Student: The target is the NADH:ubiquinone oxidoreductase 30kDa subunit domain-containing protein from Euryarchaeota: MTNASPLAAEDVMKAMEGLGSVDRARTNRLRVIVSPERVREAILRAQGSLGCDHVIQIGIVDNGRVFELHYHLTGPHRTVVTIKTELPRDDARIASSHDLLPPAGIYERQIHDLFGIVFEGHPNLQRLILTEDWPEDEYPLRKDWTMRPDRRYGGSTPEGT

The starting nanobody, numbered sequentially, is: QVQLQESGGGLVQPGGSLRLSCAASGRTSGILNMSWFRQAPGKEREFVAVALLDLNRTFYADSVQGRFTVSRDDAKNTVYLQMNSLKPEDTAVYYCAILRFEDPDSPGKYWGQGTQVTVSS

Here is the predicted structure of the unmutated complex.
């Protein structure tokens, strides 16, 4: 009678048929697990078939073996649909979604700075958070990162010290 | 390749009703959703309602919930917006939009030309 109800798992499974698996994390939160190369298609189906027109956040979990990427989407139905994928920690790369979800471009730059994940096709994947003199090979949110005592972190001017 | 034709706009008193139509023609296969947006002078375009065609579900902006109803005639590829209990703040150009599946990298989003709705005494 009313269409104010959240999306059901069956709605999401129908929209994502052939892409990956679906599970329910919470009453209004559903998760779609796909391979990295299917993420853009899953986003498009979420936009088109499920009416997900907003990206809430792109979350990263470094679990020591892989990076988990979580694209949290929602729309007028107020159900959160999370598209989840995994990348290898060495040589982590995935197609950019900046053109599908405009706020995603900023999130992707932050993630690149802090984790070193490469978003292929991003028009401006340059530093956003870290200072220019931060070491190129150091990503401070990786699980195994430690500050080296013989290196400089931040600051634009060496003191001559 | 796909054309959208809106109709049904006009001038109406506060508390009155209008019914907008959006007819899609041309290559209409692969349409995923049909939606209504509106834009008042000096404001950004805002979401009004969407019909999710595969799920046969509709959703509304909070500002119109309970007053506006979307219905469909699939044989004519037409979506209707029944607008009841109209208020002066509903005054806007109303746009129909569709999202059509073309390929995974570049969905086709198409807009109509808009139809003016004016709510004034």
């Amino acid at each position: 009678m009313t269409n104010a109800s959240p999306l059901a798992a069956e709605d999401v499974m129908k929209a994502m048929e052939g892409l990956g698996s679906v599970d329910r994390a919470r009453t209004n939160r559903l998760r779609v697990i796909v391979s990295p190369e299917r993420v853009r298609e899953a986003i498009l189906r979420a936009q088109g078939s499920l009416g997900c027109d907003h990206v809430i956040q792109i979350g990263i979990v470094d679990n020591g073996r892989v990076f988990e990427l979580h694209y949290h989407l929602t729309g007028p139905h107020r159900t959160v649909v999370t598209i989840k994928t995994e990348l290898p920690r060495d040589d982590a790369r995935i197609a950019s979604s900046h053109d599908l979800l405009p706020p995603a471009g900023i999130y992707e730059r932050q993630i690149h700075d802090l984790f070193g994940i490469v978003f292929e096709g991003h028009p401006n994947l340059q530093r956003l958070i870290l200072t220019e003199d931060w070491p190129e090979d150091e990503y401070p949110l990786r699980k195994d990162w430690t500050m080296r005592p013989d290196r400089r972190y931040g600051g634009s001017t060496p003191e001559g010290t | 390749q796909v054309q959208l034709q809106e109709s049904g706009g006009g001038l109406v008193q506060p508390g009155g009703s209008l019914r907008l139509s959006c007819a899609a023609s041309g290559r209409t296969s692969g349409i995923l959703n049909m939606s209504w947006f509106r834009q008042a002078p000096g404001k950004e375009r805002e979401f009004v309602a969407v019909a999710l065609l595969d799920l046969n579900r509709t959703f509304y902006a909070d500002s119109v919930q309970g007053r506006f109803t979307v219905s469909r005639d699939d044989a004519k590829n037409t979506v209707y917006l029944q607008m009841n209990s109209l208020k002066p703040e509903d005054t806007a150009v109303y746009y129909c939009a569709i999202l059509r599946f073309e390929d995974p990298d570049s969905p086709g989003k198409y807009w109509g030309q808009g139809t003016q709705v004016t709510v004034s005494s």

Where do they meet?

Tutor: Around the target's helical Asp11, Lys14 and Arg40 to Leu50 stretch, plus loop residues including Pro76 to Arg78. Every structure and effect here comes from computation, not measurement.

Student: The binder's Pro107 packs against target Leu44 and Leu100, while its Gly30 and Phe101 make no steady contact. Should we expect G30S, F101I and P107A together to help?

Tutor: No, expect a steep decline. No credible complex emerges, and no single change can be blamed.

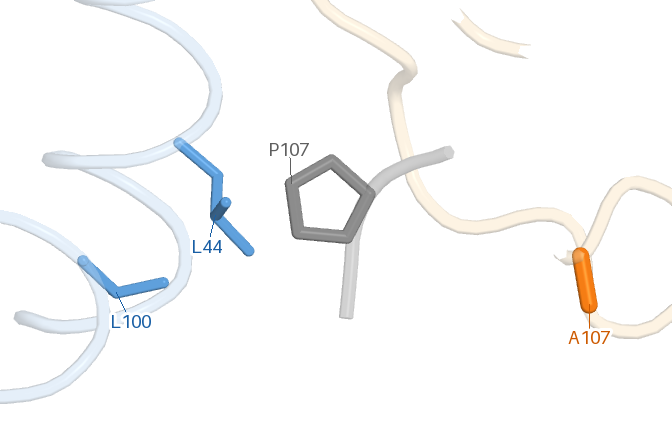
P107A beside target Leu44 and Leu100, with the old side chain gray, the new orange and target residues blue. Throughout, dashed lines are the polar contacts of just the one model drawn; a bond that most other predictions lack is treated as absent in the text.

Student: CDR2's Leu55 rests on target Asp11. Does L55I improve affinity?

Tutor: Yes, predicted affinity improves. Ile55 keeps Asp11 and adds target Leu50, probably because its branching fits that greasy neighbor better. This becomes the baseline.

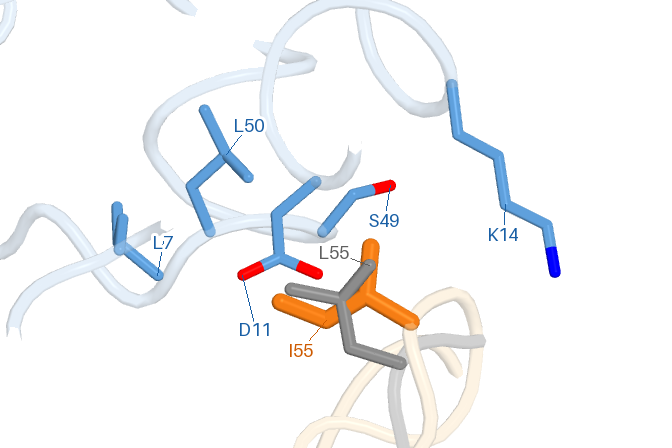
L55I among target Asp11, Lys14 and Leu50.

Student: Binder Leu52 lies against target Leu50 and Gly51, Asp54 hydrogen-bonds to Lys14 and Ser49, and Leu99 grazes Gly48. Do L52S, D54F and L99T strengthen the hold?

Tutor: No, modelled binding gets far weaker, with no reliable placement. Losing both hydrophobic packing and a hydrogen-bonding side chain may be responsible.

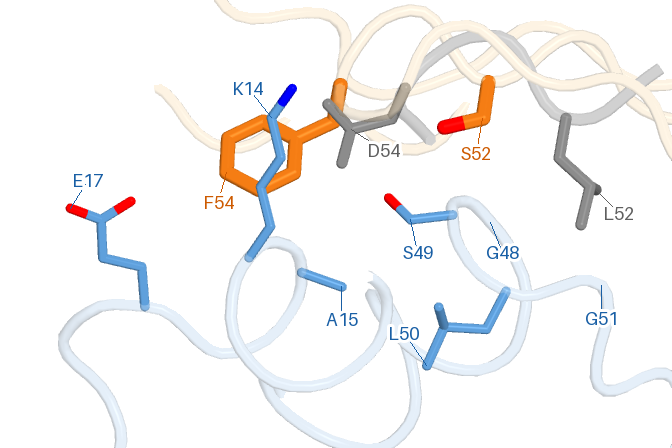
D54F and L52S near target Lys14, Ser49 and Leu50.

Student: CDR3's Phe101 now touches target Leu44. True or false: F101R would outperform the baseline.

Tutor: True, as predicted, so we carry it forward. Arg101 still lies on Leu44 and adds a salt bridge to target Glu41, apparently outweighing repulsion from the target's Arg45.

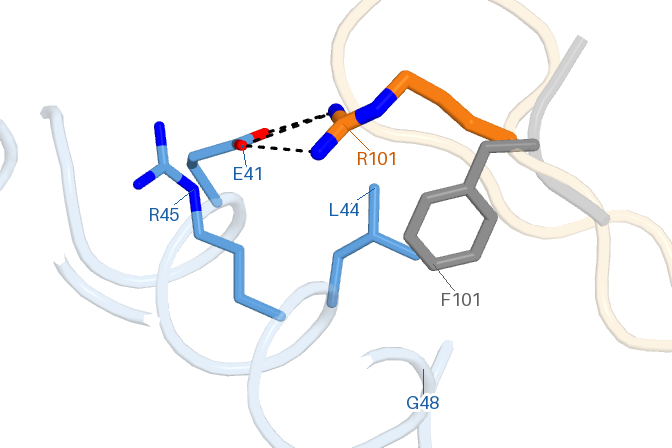
F101R with target Glu41, Leu44 and Arg45.

Student: Besides that arginine, binder Leu99 skims target Leu44, Gln47 and Gly48, and Asp105's backbone bonds to Arg40. Would skipping the L99F, R101N, D105I mutant mean missing a better binder?

Tutor: Yes, keep it as the baseline; it is predicted to bind better. Phe99 packs against target Gln47, but Asn101 makes only glancing contacts, and binder Ile105 and Pro107 have no steady partner. These contacts hardly explain the gain.

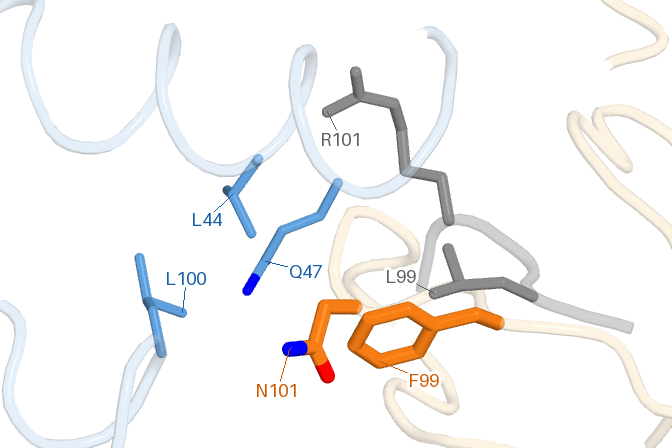
R101N and L99F by target Leu44, Gln47 and Leu100.

Student: Binder Asn101 brushes target Leu44, Gln47 and Leu100, while Ile105 and Lys109 hold nothing steadily. Are N101R, I105D and K109L likely to strengthen binding?

Tutor: No, they probably weaken it greatly. The prediction settles on no trustworthy complex, leaving the cause open.

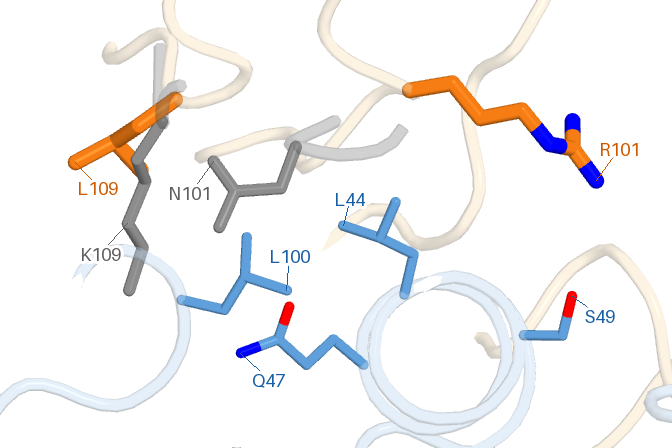
N101R and K109L with target Leu44, Gln47 and Leu100.

Student: Binder Phe99 sits on target Gln47. Should we expect improvement from F99K?

Tutor: No, expect a decline. Lys99 reaches target Gln47 and Gly48, but a flexible, charged chain presumably covers this uncharged surface less well than a ring.

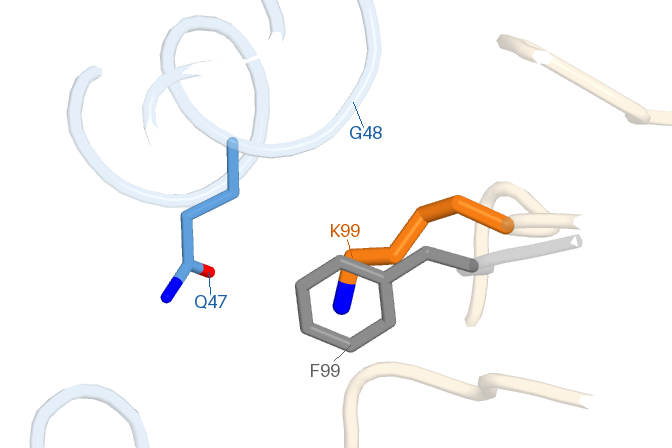
F99K against target Gln47 and Gly48.

Student: Binder Leu53 and Pro107 lack steady contacts, and Asn101 only skims the target. What do L53V, N101R and P107A do to affinity?

Tutor: Predicted affinity improves, giving a new baseline. Val53 has no steady partner, but binder Arg101, Ala107 and Phe99 all pack on target Leu44. Binder Pro104 meets target Glu41, and Ile105's backbone bonds to Arg40. CDR3 seems better seated, though no one change earns the credit. Two of these appeared in earlier losing mutants, so context matters.

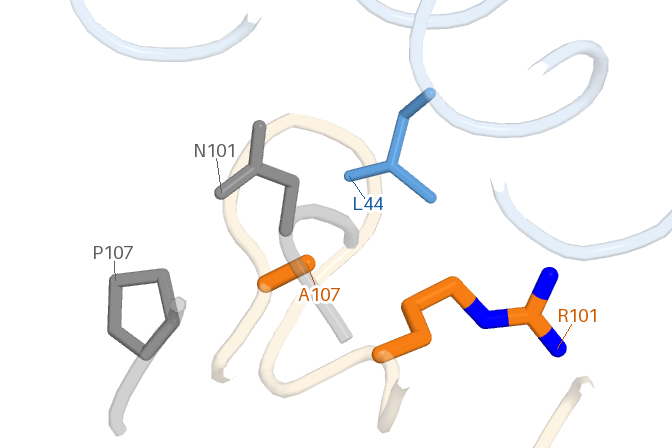
N101R and P107A around target Leu44.

Student: Binder Phe99 now spans target Leu44, Gln47 and Gly48. Does F99L tighten the hold?

Tutor: No, computed binding gets weaker. Leu99 retains only Gln47, suggesting it is too small to cover the patch.

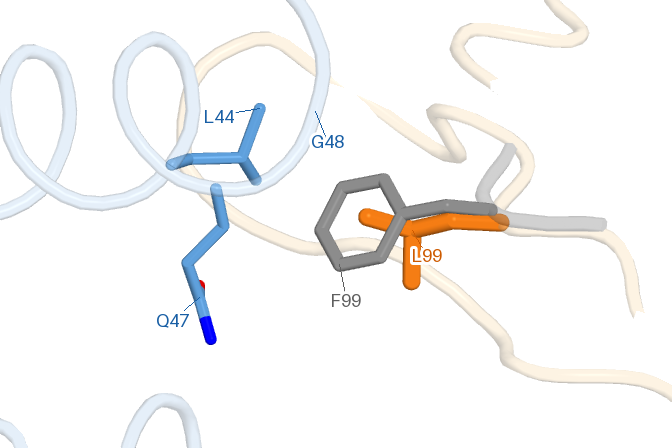
F99L with target Leu44, Gln47 and Gly48.

Student: CDR1's Asn33 hydrogen-bonds to the target backbone at Gln47 and Gly48. True or false: N33S would beat the baseline.

Tutor: False, they roughly tie in the prediction, and Asn33 stays. The shorter serine just grazes Gly48, while binder Phe59 picks up target Ala4. Either that compensates or those bonds contribute little.

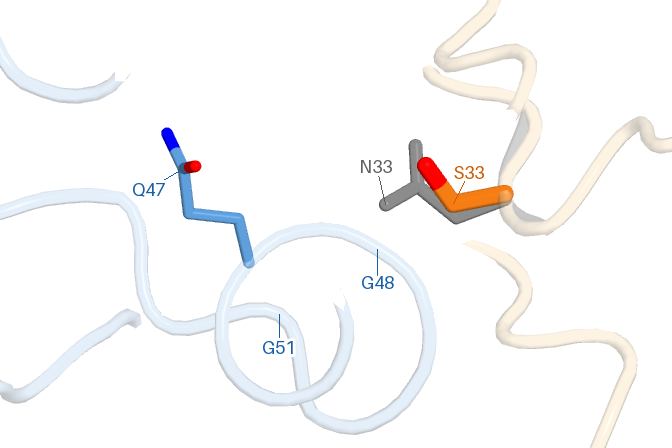
N33S near target Gln47, Gly48 and Gly51.

Student: Binder Asp54 bonds to target Lys14 and Ser49, Arg57 pairs with Asp11, and Ala107 touches Leu44. Would we miss anything by dropping the D54N, R57F, A107K mutant?

Tutor: No, drop it; predicted binding falls sharply, with no dependable pose. Phenylalanine cannot replace the salt bridge, though the other changes may also hurt.

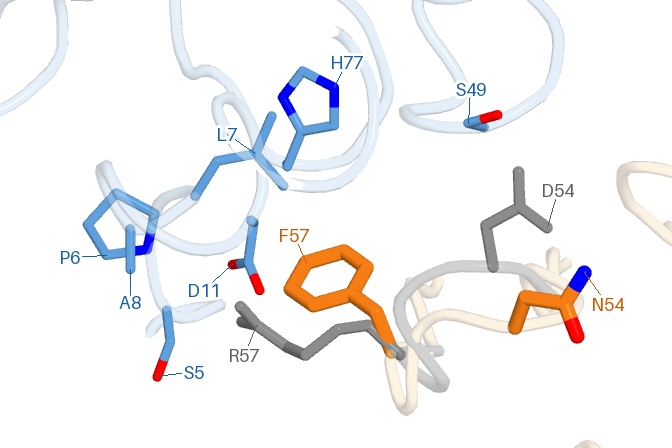
R57F and D54N near target Leu7, Asp11 and Ser49.

Student: Binder Ile105 packs against target Arg40 and Glu41, and its backbone bonds to Arg40. Is I105D alone likely to strengthen binding?

Tutor: No, it probably weakens it severely. Asp105 finds no steady partner, the binder shifts, and its Phe99 and Pro104 lose target Leu44 and Glu41, respectively. Aspartate paired with Arg40 in the starting design, but in this remodelled loop Glu41 may repel it.

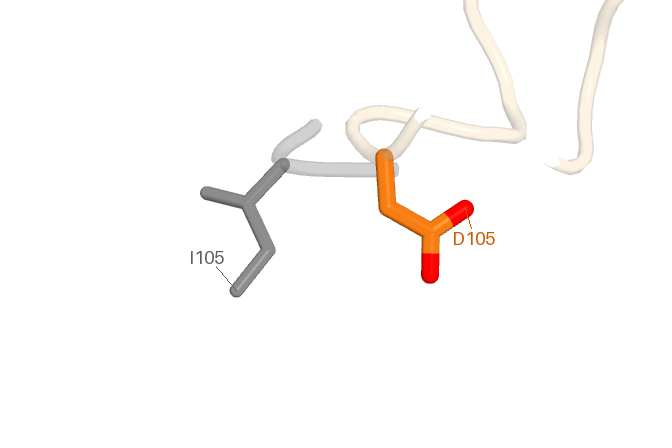
I105D, with no target residue near enough to draw.

Student: Binder Leu32 contacts target Gly48, Arg57 pairs with Asp11, and Pro104 meets Glu41. Should we expect L32P, R57H and P104N to help?

Tutor: No, expect a large decline, with no convincing complex. Histidine is short and mostly neutral, so the salt bridge probably goes, but its share of the damage is unknown.

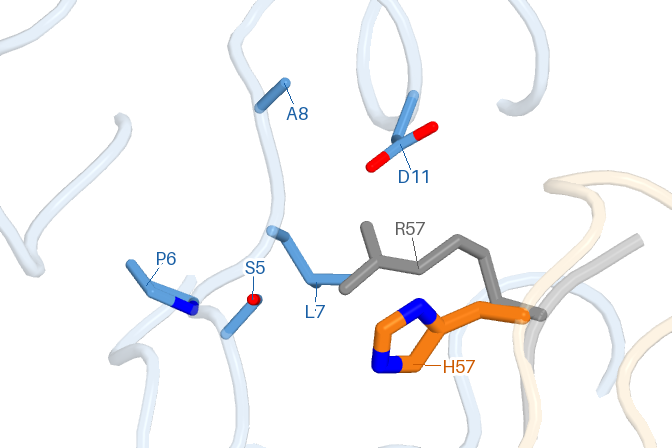
R57H near target Ser5, Leu7 and Asp11.

Student: Binder Val50 lightly touches target Pro76. Does V50W raise affinity?

Tutor: No, predicted affinity drops greatly. Trp50 contacts target Gly51, Asp53 and Pro76, but its bulk may crowd the interface. More contact need not mean better fit.

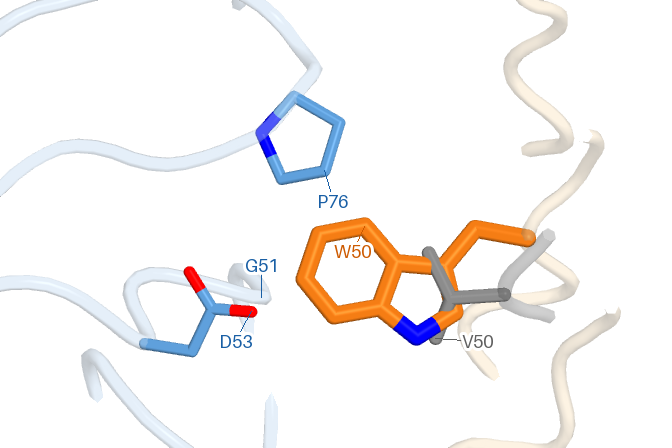
V50W against target Gly51, Asp53 and Pro76.

Student: Binder Ile55 covers target Asp11 and Leu50, Phe99 the Leu44 patch, and Ile105 Arg40 and Glu41. Do I55L, F99L and I105D strengthen the grip?

Tutor: No, modelled binding gets much weaker. The nanobody docks differently, with its Leu99 on target Leu128 and Ile129. Each of these residues also fares worse in a single-change comparison, so their costs plausibly combine.

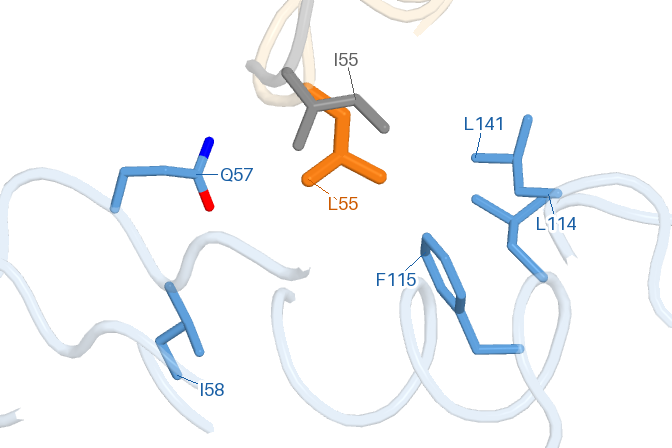
I55L near target Gln57, Ile58, Leu114, Phe115 and Leu141.

Student: Take binder Phe99 again, across target Leu44, Gln47 and Gly48. True or false: F99I would outperform it.

Tutor: False, it is predicted to fall far short. The binder shifts, and Ile99 merely brushes Gln47 and Gly48. Hydrophobicity alone seems insufficient without the ring's reach and flat shape.

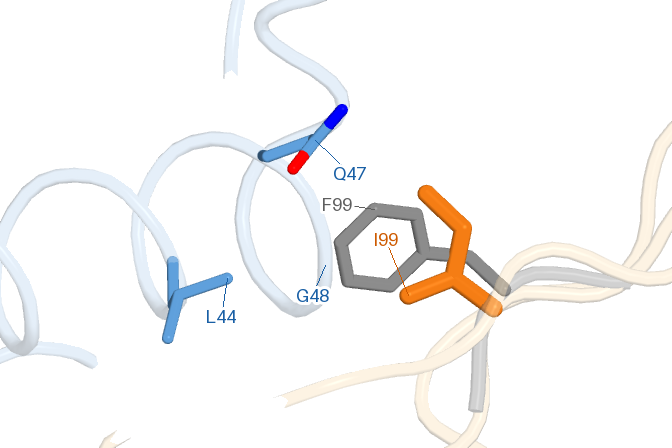
F99I with target Leu44, Gln47 and Gly48.

Student: Binder Leu32 rests on target Gly48, Ile55 on Asp11 and Leu50, and Phe99 on that same patch. Would omitting the L32R, I55P, F99I mutant cost us a better binder?

Tutor: No, predicted binding declines steeply. Ile99 reaches target Leu44 and Gln47, but Arg32 and Pro55 scarcely engage. The pose moves, and binder Asn33 and Leu52 lose contacts. F99I is costly alone, and proline may also distort CDR2.

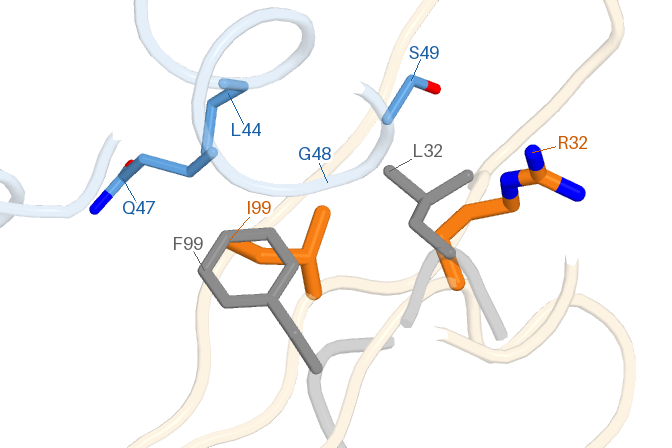
F99I and L32R with target Leu44, Gln47, Gly48 and Ser49.

Student: Which design comes out best?

Tutor: The one carrying L53V, L55I, L99F, F101R, D105I and P107A, predicted to bind far better than the start, with a confidently modelled interface: QVQLQESGGGLVQPGGSLRLSCAASGRTSGILNMSWFRQAPGKEREFVAVALVDINRTFYADSVQGRFTVSRDDAKNTVYLQMNSLKPEDTAVYYCAIFRREDPISAGKYWGQGTQVTVSS

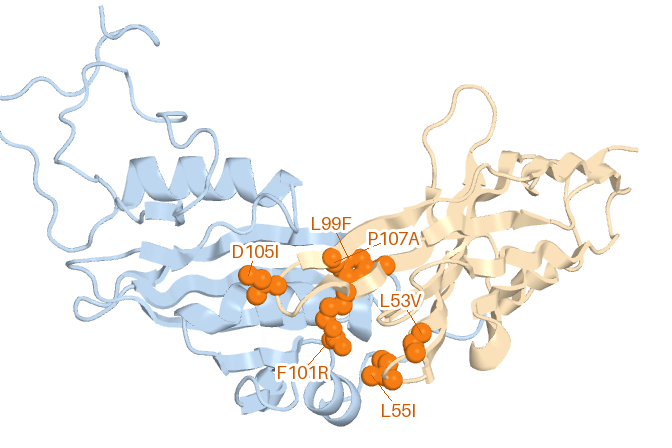
The final complex, with the target pale blue, the binder pale orange and changed side chains as orange spheres.

Student: So what does this target want?

Tutor: The predictions favor close packing along its Arg40 to Leu50 stretch. On the binder, that means aromatic Phe99 over target Leu44, Gln47 and Gly48, Ile55 against Leu50, and uncharged Ile105 by Arg40 and Glu41. Long Arg101 and small Ala107 also meet Leu44, though alanine's benefit is never isolated.

The best model keeps binder Leu32 on target Gly48, Leu52 on Leu50, and Phe47 and Phe59 by Pro76 and His77. Its polar links join binder Asp54 to target Ser49, Arg57 to Asp11, and Asp62 to Arg78. None of these is tested singly, while Asn33 tolerates serine.

On the binder, the predictions argue against tryptophan at 50, lysine, leucine or isoleucine at 99, and aspartate at 105 in the remodelled CDR3.